# Mutating a minibinder against a UspA domain-containing protein

The target is a UspA domain-containing protein from Actinomycetota.

Target sequence: MNERQSVSSISRPILIAYDGSDFAKAAVREAADLFRGIRKAVVVTVFEPFASIPFFGAAGLPVEQKTAEELLHALRAGAERTAAEGCELARDGGLDAEPAVLEGTPVWEGIVNAAEEHDADLLVIGSRGLSGIKHVVLGSVAAAVAQHSRRSVLICHQR

Starting binder sequence: SEEEAIDLAIKFVKRMAKKYGWNLVKIEKIGKNGLYIILNDFEDAKKYEPEENEIKVYFSGKKSDQEQLQKFLRQLLGRPVEMISSDN

The two are predicted to dock like this:
Amino acid sequence: MNERQSVSSISRPILIAYDGSDFAKAAVREAADLFRGIRKAVVVTVFEPFASIPFFGAAGLPVEQKTAEELLHALRAGAERTAAEGCELARDGGLDAEPAVLEGTPVWEGIVNAAEEHDADLLVIGSRGLSGIKHVVLGSVAAAVAQHSRRSVLICHQR
Amino acid sequence: SEEEAIDLAIKFVKRMAKKYGWNLVKIEKIGKNGLYIILNDFEDAKKYEPEENEIKVYFSGKKSDQEQLQKFLRQLLGRPVEMISSDN
């Protein structure tokens, strides 16, 4: 029995990394311009575990169990709001998009893992420190995603 | 809720200021979803008109502290955080 169901490449979503920045918003808009009517999208927001957030690490601010639970809930809810915002922006641009959140650290690894988890064949991410045309600084998350991803990466520049 | 997230942000900024020796000059809710924070010696904290539904932080201090606080607040609040920083 041969592989006759050739749906894999067409059914694969694109993955759009979204953190609510203007760079991420520009990336969502560009993805919508390029892929509306053609590809499904997952808009993913990665939030870091409570213990890995600065100020709460090994030498940081001690946090009681009750407060840690409240903080985790709020961080997840914040990521859900962020992903929903990005997804709404994508849908406004005509892109068939769904939101997702992932807990992970470092953030770039969470993004790469999300692409694997969703079997996305393209990662879309905004650049940071690129003011239009010239490459002076590429944001550390975008650079690490480009360096470590086994999937194609589209880095979107803000105009 | 966003209101609960803002209350947590206020709680943790106050605790961070105490823990890390930041001088908390002002922390104030603005309308339903706005937050206005002034940390350390900010040369002129004139009454600027914080808008409703914006998160604005004036923070004079180490750049790493400014960046890390901005990141924490953005993740917690799920919204952009405007960080106005100073060398002093």
């Amino acid at each position: 029995m041969n592989e006759r169901q050739s749906v894999s490449s067409i059914s694969r979503p694109i993955l759009i990394a979204y953190d609510g920045s203007d760079f991420a918003k520009a990336a969502v808009r560009e993805a919508a311009d390029l892929f509306r009517g053609i590809r499904k999208a997952v808009v993913v927001t990665v939030f870091e575990p409570f213990a890995s957030i600065p100020f709460f690490g090994a030498a940081g601010l001690p946090v009681e169990q009750k407060t840690a639970e409240e903080l985790l809930h709020a961080l997840r809810a914040g990521a859900e709001r962020t992903a929903a915002e990005g997804c709404e922006l994508a849908r406004d641009g005509g892109l068939d998009a769904e939101p997702a959140v992932l807990e992970g650290t470092p953030v770039w690894e969470g993004i790469v893992n999300a692409a694997e988890e969703h079997d996305a064949d393209l990662l879309v991410i905004g650049s940071r420190g690129l003011s239009g045309i010239k490459h002076v600084v590429l944001g550390s998350v975008a650079a690490a995603v480009a360096q470590h991803s086994r999937r194609s990466v589209l880095i979107c520049h803000q105009r | 809720s966003e209101e609960e997230a803002i209350d947590l942000a206020i709680k943790f900024v106050k605790r961070m200021a105490k823990k890390y020796g930041w001088n908390l000059v002002k922390i104030e809710k603005i309308g339903k979803n706005g937050l206005y924070i002034i940390l350390n010696d900010f040369e002129d904290a004139k009454k600027y008109e914080p808008e409703e539904n914006e998160i604005k932080v004036y923070f004079s201090g180490k750049k790493s502290d400014q960046e890390q606080l901005q990141k924490f607040l953005r993740q917690l609040l799920g919204r952009p955080v405007e960080m106005i920083s100073s060398d002093n």

All structures and changes in binding here are predictions, not measurements.

## M16Y

Binder Met16, in helix 1, lies against Phe55 and Phe56 of a target loop. Our model estimates that M16Y diminishes binding. Tyr16 keeps both contacts and adds target Leu61, but binder Tyr20 loses its hydrogen bond to the Leu61 backbone. The larger ring may crowd its neighbour.

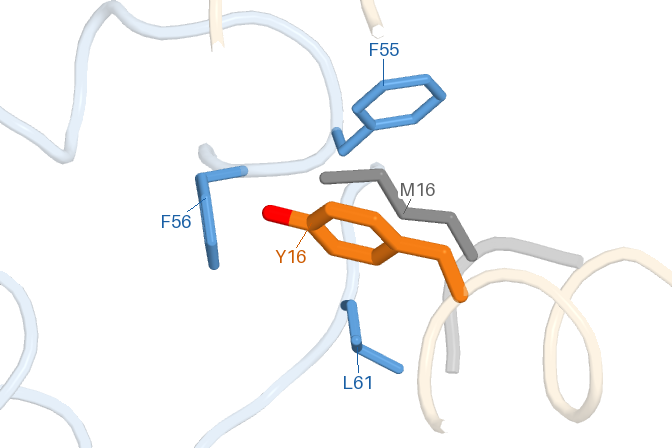
M16Y beside target Phe55, Phe56 and Leu61, with the old side chain gray, the new one orange and target residues blue. Here and below, any dashes link polar atoms that lie close in one sampled model; the text counts only contacts that most of the models share.

## Y20L

Binder Tyr20, one turn further along, touches target Phe55 and hydrogen-bonds to the backbones of Phe55 and Leu61. Here is what Y20L is predicted to do: it lowers affinity. Leucine still meets Phe55 but has no hydroxyl, and losing both bonds probably explains the drop.

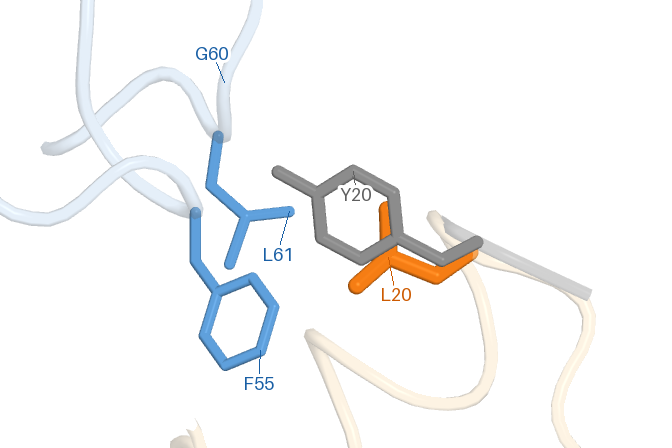
Y20L with target Phe55, Gly60 and Leu61.

## Q68E

Binder Gln68, in helix 3, rests on target Pro54 and Phe55. The modelled interface for Q68E is better than that of the parent sequence, the best design so far, and this mutant takes its place. Glu68 keeps the same partners, while binder Phe12 gains target Val63 and binder Lys19 gains target Gly60. Any benefit may be indirect, as the new charge finds no salt bridge on the target.

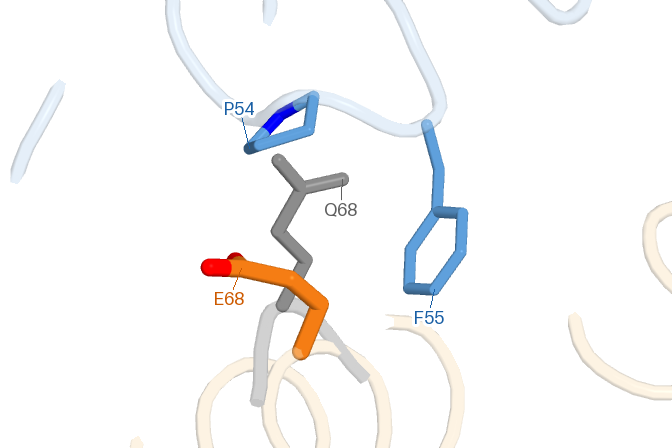
Q68E with target Pro54 and Phe55.

## R15Y

Binder Arg15, in helix 1, contacts target Leu61. Our model estimates that R15Y sharply weakens binding. The mutant yields no reliable bound structure, so its contacts cannot explain the loss.

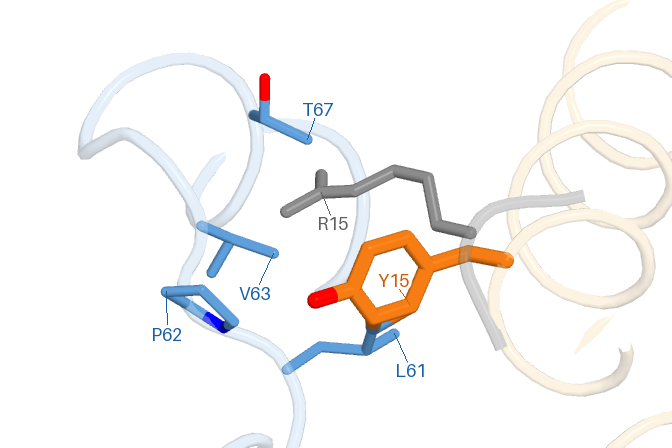
R15Y with target Leu61, Pro62, Val63 and Thr67.

## A5W and K11L

In binder helix 1, Ala5 grazes target Arg81, and Lys11 grazes target Thr67 and Glu70. Together, A5W and K11L lower predicted affinity greatly. Trp5 reaches target Ala77, Gly78 and Arg81, while Leu11 holds no lasting contact. The binder shifts, gaining salt bridges from its Glu2 and Arg15, but its Phe12 leaves target Leu61 and Val63. The bulky tryptophan may push the helix out of place, though neither mutation is tested alone.

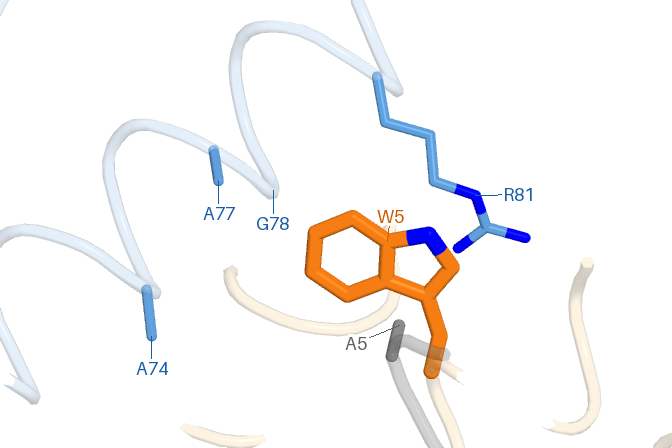
A5W near target Ala74, Ala77, Gly78 and Arg81, with the old binder overlaid on the new pose.

## R79L

Binder Arg79 sits in the loop after helix 3, without a persistent target contact. The computed interface for R79L improves on that of the parent sequence, so the mutation is carried forward. Leu79 also stays clear of the target, leaving the gain unexplained by contacts.

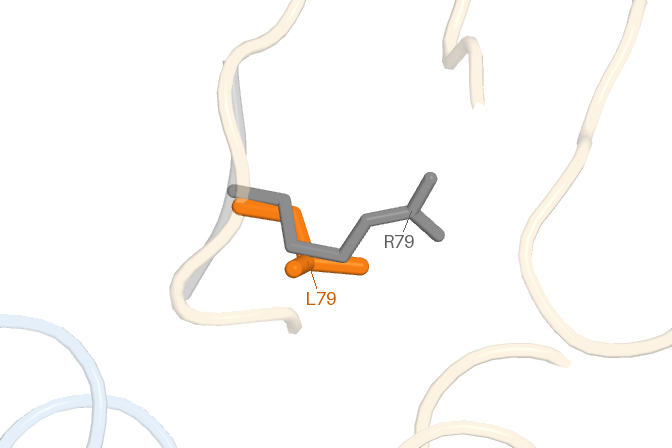
R79L, with no target residue near enough to draw.

## E68G

Binder Glu68 lies against target Pro54 and Phe55. Our model estimates that E68G reduces binding. Glycine only brushes these residues, binder Leu69 loses target Phe55, and binder Lys19 loses target Gly60. Removing the side chain probably leaves the target loop less supported, and glycine may also loosen the helix.

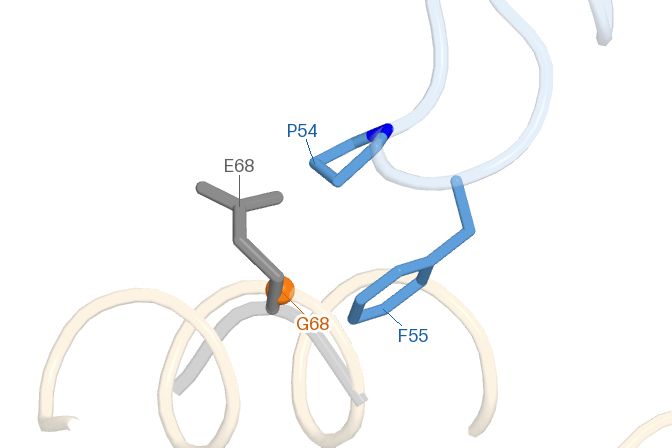
E68G with target Pro54 and Phe55.

## F12R

Binder Phe12, in helix 1, nestles among target Phe56, Leu61, Val63, Thr67 and Leu71. The predicted effect of F12R is a large fall in affinity. Arg12 hydrogen-bonds to the Phe56 backbone but keeps only Leu71 as a nonpolar partner, and binder Lys19, Tyr20 and Glu68 each lose a contact. Burying a charge in this greasy patch likely costs more than one hydrogen bond repays.

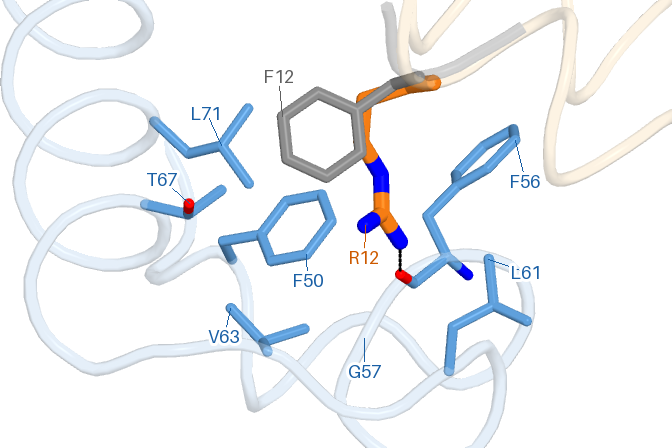
F12R among target Phe50, Phe56, Gly57, Leu61, Val63, Thr67 and Leu71.

## R74D and Q75N

In binder helix 3, Arg74 forms a salt bridge with target Glu85 and leans on Leu130, while Gln75 lightly meets target Glu48, Ile53, Leu75, Gly78 and Ala79. With R74D and Q75N, the modelled interface is far worse than that of the parent sequence. Both shorter side chains make only glancing contacts, although binder Gly78 gains a backbone hydrogen bond to target Thr82. Reversing the charge near Glu85 plausibly hurts, but Q75N may contribute too.

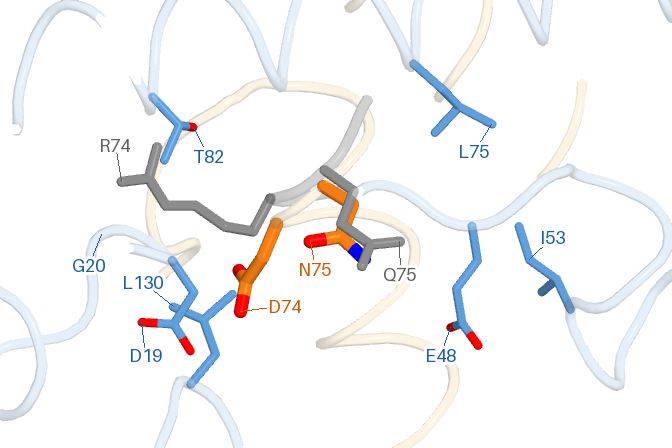
R74D and Q75N with target Asp19, Gly20, Glu48, Ile53, Leu75, Thr82 and Leu130.

## E2I and F12M

Binder Glu2 touches target Arg81, and binder Phe12 occupies the patch between target Phe56 and Leu71. Our model estimates that E2I with F12M boosts binding, and this mutant becomes the parent sequence. Ile2 stays against Arg81. Met12 keeps target Phe56, Thr67 and Leu71 but gives up Leu61 and Val63, while binder Lys11 gains a hydrogen bond to Thr67. Flexible, nonpolar methionine may let the helix settle differently, but the gain cannot be assigned to either mutation.

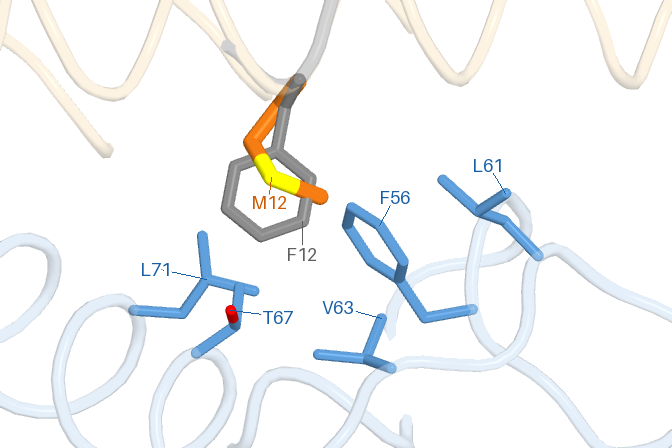
F12M among target Phe56, Leu61, Val63, Thr67 and Leu71.

## R15Y in the Ile2/Met12 background

Binder Arg15 now touches target Leu61, hydrogen-bonds to the Pro62 backbone and forms a salt bridge with Glu64. Here, R15Y is predicted to lower affinity. Tyr15 preserves the first two interactions but not the salt bridge, and binder Lys19 loses target Gly60. The lost charge may matter, but tyrosine also fared badly before that bridge appeared, so arginine's flexibility may count as well.

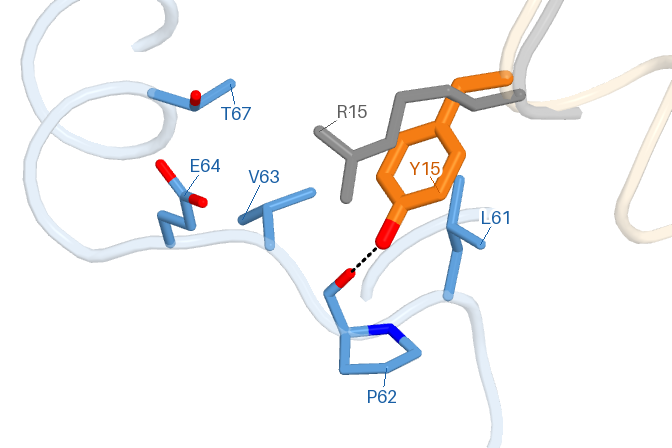
R15Y with target Leu61, Pro62, Val63, Glu64 and Thr67.

## R74Y

Binder Arg74 pairs with target Glu85 and rests on Leu130. The computed interface for R74Y is worse than that of the parent sequence. Tyr74 touches target Asp19, Gly20, Thr82 and Leu130 and hydrogen-bonds to Thr82, yet gives up the salt bridge. Together with the Asp74 mutant, this suggests that positive charge is worth more here than extra surface.

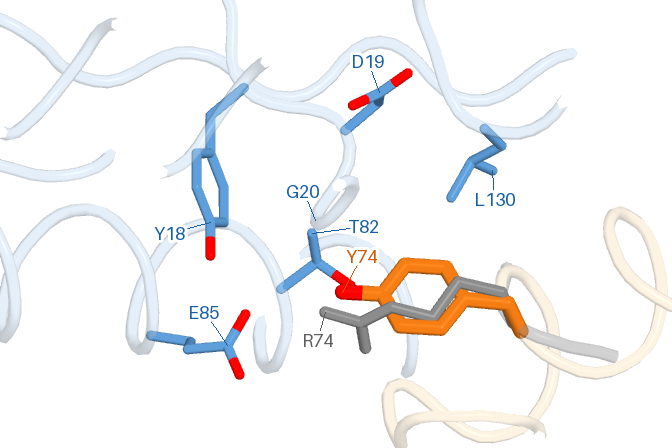
R74Y with target Tyr18, Asp19, Gly20, Thr82, Glu85 and Leu130.

## E68Q

Binder Glu68 covers target Pro54 and Phe55, and E68Q restores the starting residue. Our model estimates that binding is about unchanged, so Glu68 stays. Gln68 makes the same contacts. Glutamate's earlier advantage may depend on the surrounding sequence, and the glycine mutant suggests that having a side chain here matters more than its charge.

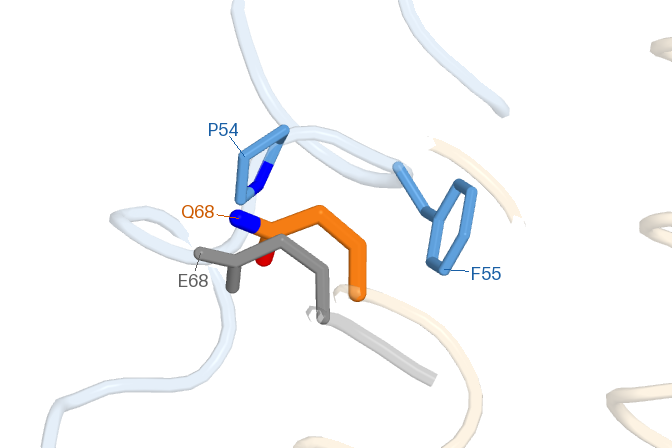
E68Q with target Pro54 and Phe55.

## M16Y and F72M

Binder Met16 meets target Phe55 and Phe56, while binder Phe72, in helix 3, meets target Ile53, Phe56 and Leu71. Combining M16Y and F72M cuts predicted affinity steeply. Tyr16 again adds target Leu61, and Met72 trades Ile53 and Leu71 for Phe55. Binder Arg15, Lys19 and Tyr20 each lose a hold on the target loop. M16Y alone cost less, hinting that the Phe72 ring matters, although that mutant had a different parent sequence.

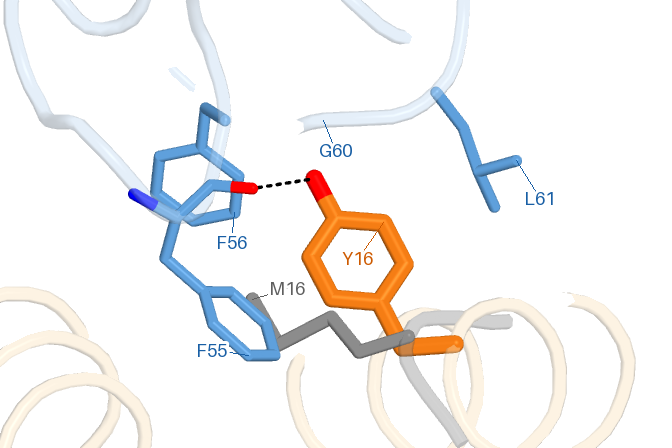
M16Y with target Phe55, Phe56, Gly60 and Leu61.

## K71R

Binder Lys71, in helix 3, skims target Glu48, Leu130 and Ser131. The modelled interface for K71R is roughly equal to that of the parent sequence, so lysine remains. Arg71 forms a salt bridge with Glu48. Lysine made that bridge in the starting design, so either positive residue may serve.

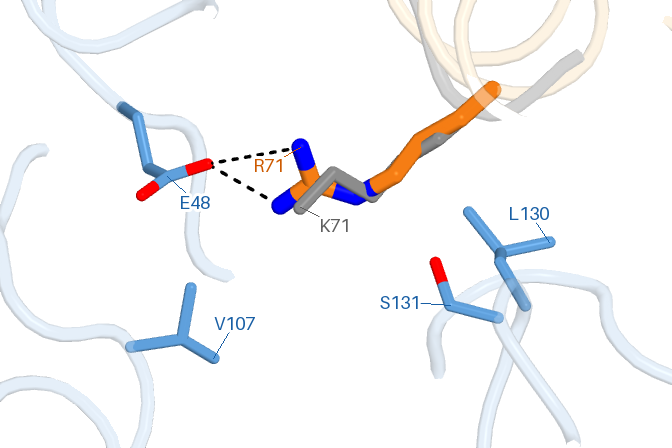
K71R with target Glu48, Val107, Leu130 and Ser131.

## Y20H

Binder Tyr20 touches target Phe55 and hydrogen-bonds to the Phe55 and Leu61 backbones. Our model estimates that Y20H weakens binding. His20 retains the ring contact but neither bond, and binder Lys19 loses target Gly60. Although polar, histidine is probably too short to stand in for the tyrosine hydroxyl.

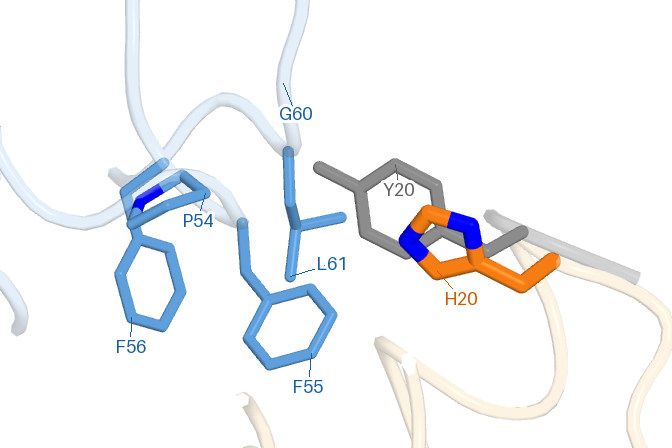
Y20H with target Pro54, Phe55, Phe56, Gly60 and Leu61.

## L8H and Y20V

Binder Leu8, in helix 1, lies against target Glu70 and Leu71, while binder Tyr20 bonds to the target loop's backbone. L8H with Y20V is predicted to lower affinity greatly. His8 adds target Ala74, but Val20 loses both hydrogen bonds and scarcely reaches Phe55. Binder Lys11 loses its bonds to target Thr67 and Glu70, and binder Met12 loses Thr67. Losing tyrosine likely hurts as before, and histidine may unsettle its neighbours, but their shares are unresolved.

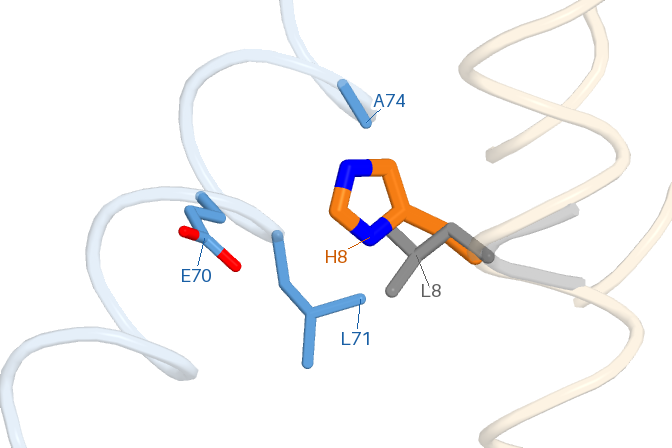
L8H with target Glu70, Leu71 and Ala74.

## What the predictions favor

The best design carries E2I, F12M, Q68E and R79L. It is predicted to bind far better than the starting binder, with a confidently modelled interface.

Final binder sequence: SIEEAIDLAIKMVKRMAKKYGWNLVKIEKIGKNGLYIILNDFEDAKKYEPEENEIKVYFSGKKSDQEELQKFLRQLLGLPVEMISSDN

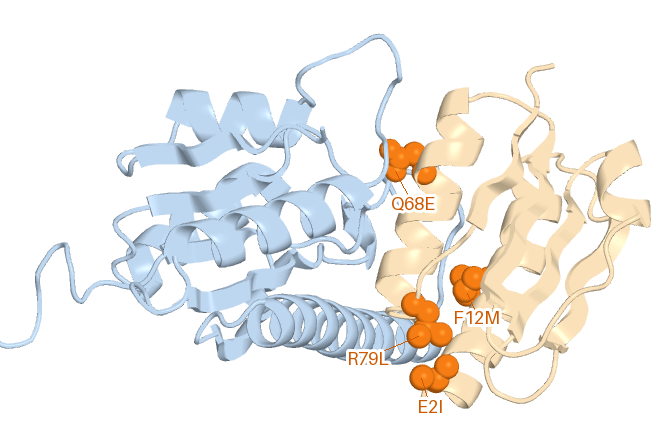
The final complex, with the target pale blue, the binder pale orange and the mutated side chains as orange spheres.

The predictions favor a nonpolar core against target Phe55, Phe56 and Leu71: methionine or phenylalanine at binder position 12, methionine at 16 and probably phenylalanine at 72. Binder Leu8, Trp22, Leu69 and Leu76 extend this surface. Position 20 favors tyrosine, whose hydroxyl reaches the backbones of target Phe55 and Leu61, and position 68 accepts glutamate or glutamine over target Pro54 and Phe55.

Around that core, the models favor positive side chains facing target acids: binder Arg15 with Glu64, binder Arg74 with Glu85 and, less certainly, binder Lys11 with Glu70. Position 71 takes lysine or arginine. Binder Ile2 and Leu79 are retained, though their contacts reveal no clear benefit.

The predictions argue against arginine at binder position 12, tyrosine at 15, 16 or 74, glycine at 68 and shorter side chains at 20. Added contacts repeatedly fail to improve predicted binding when they cost an existing hydrogen bond or salt bridge.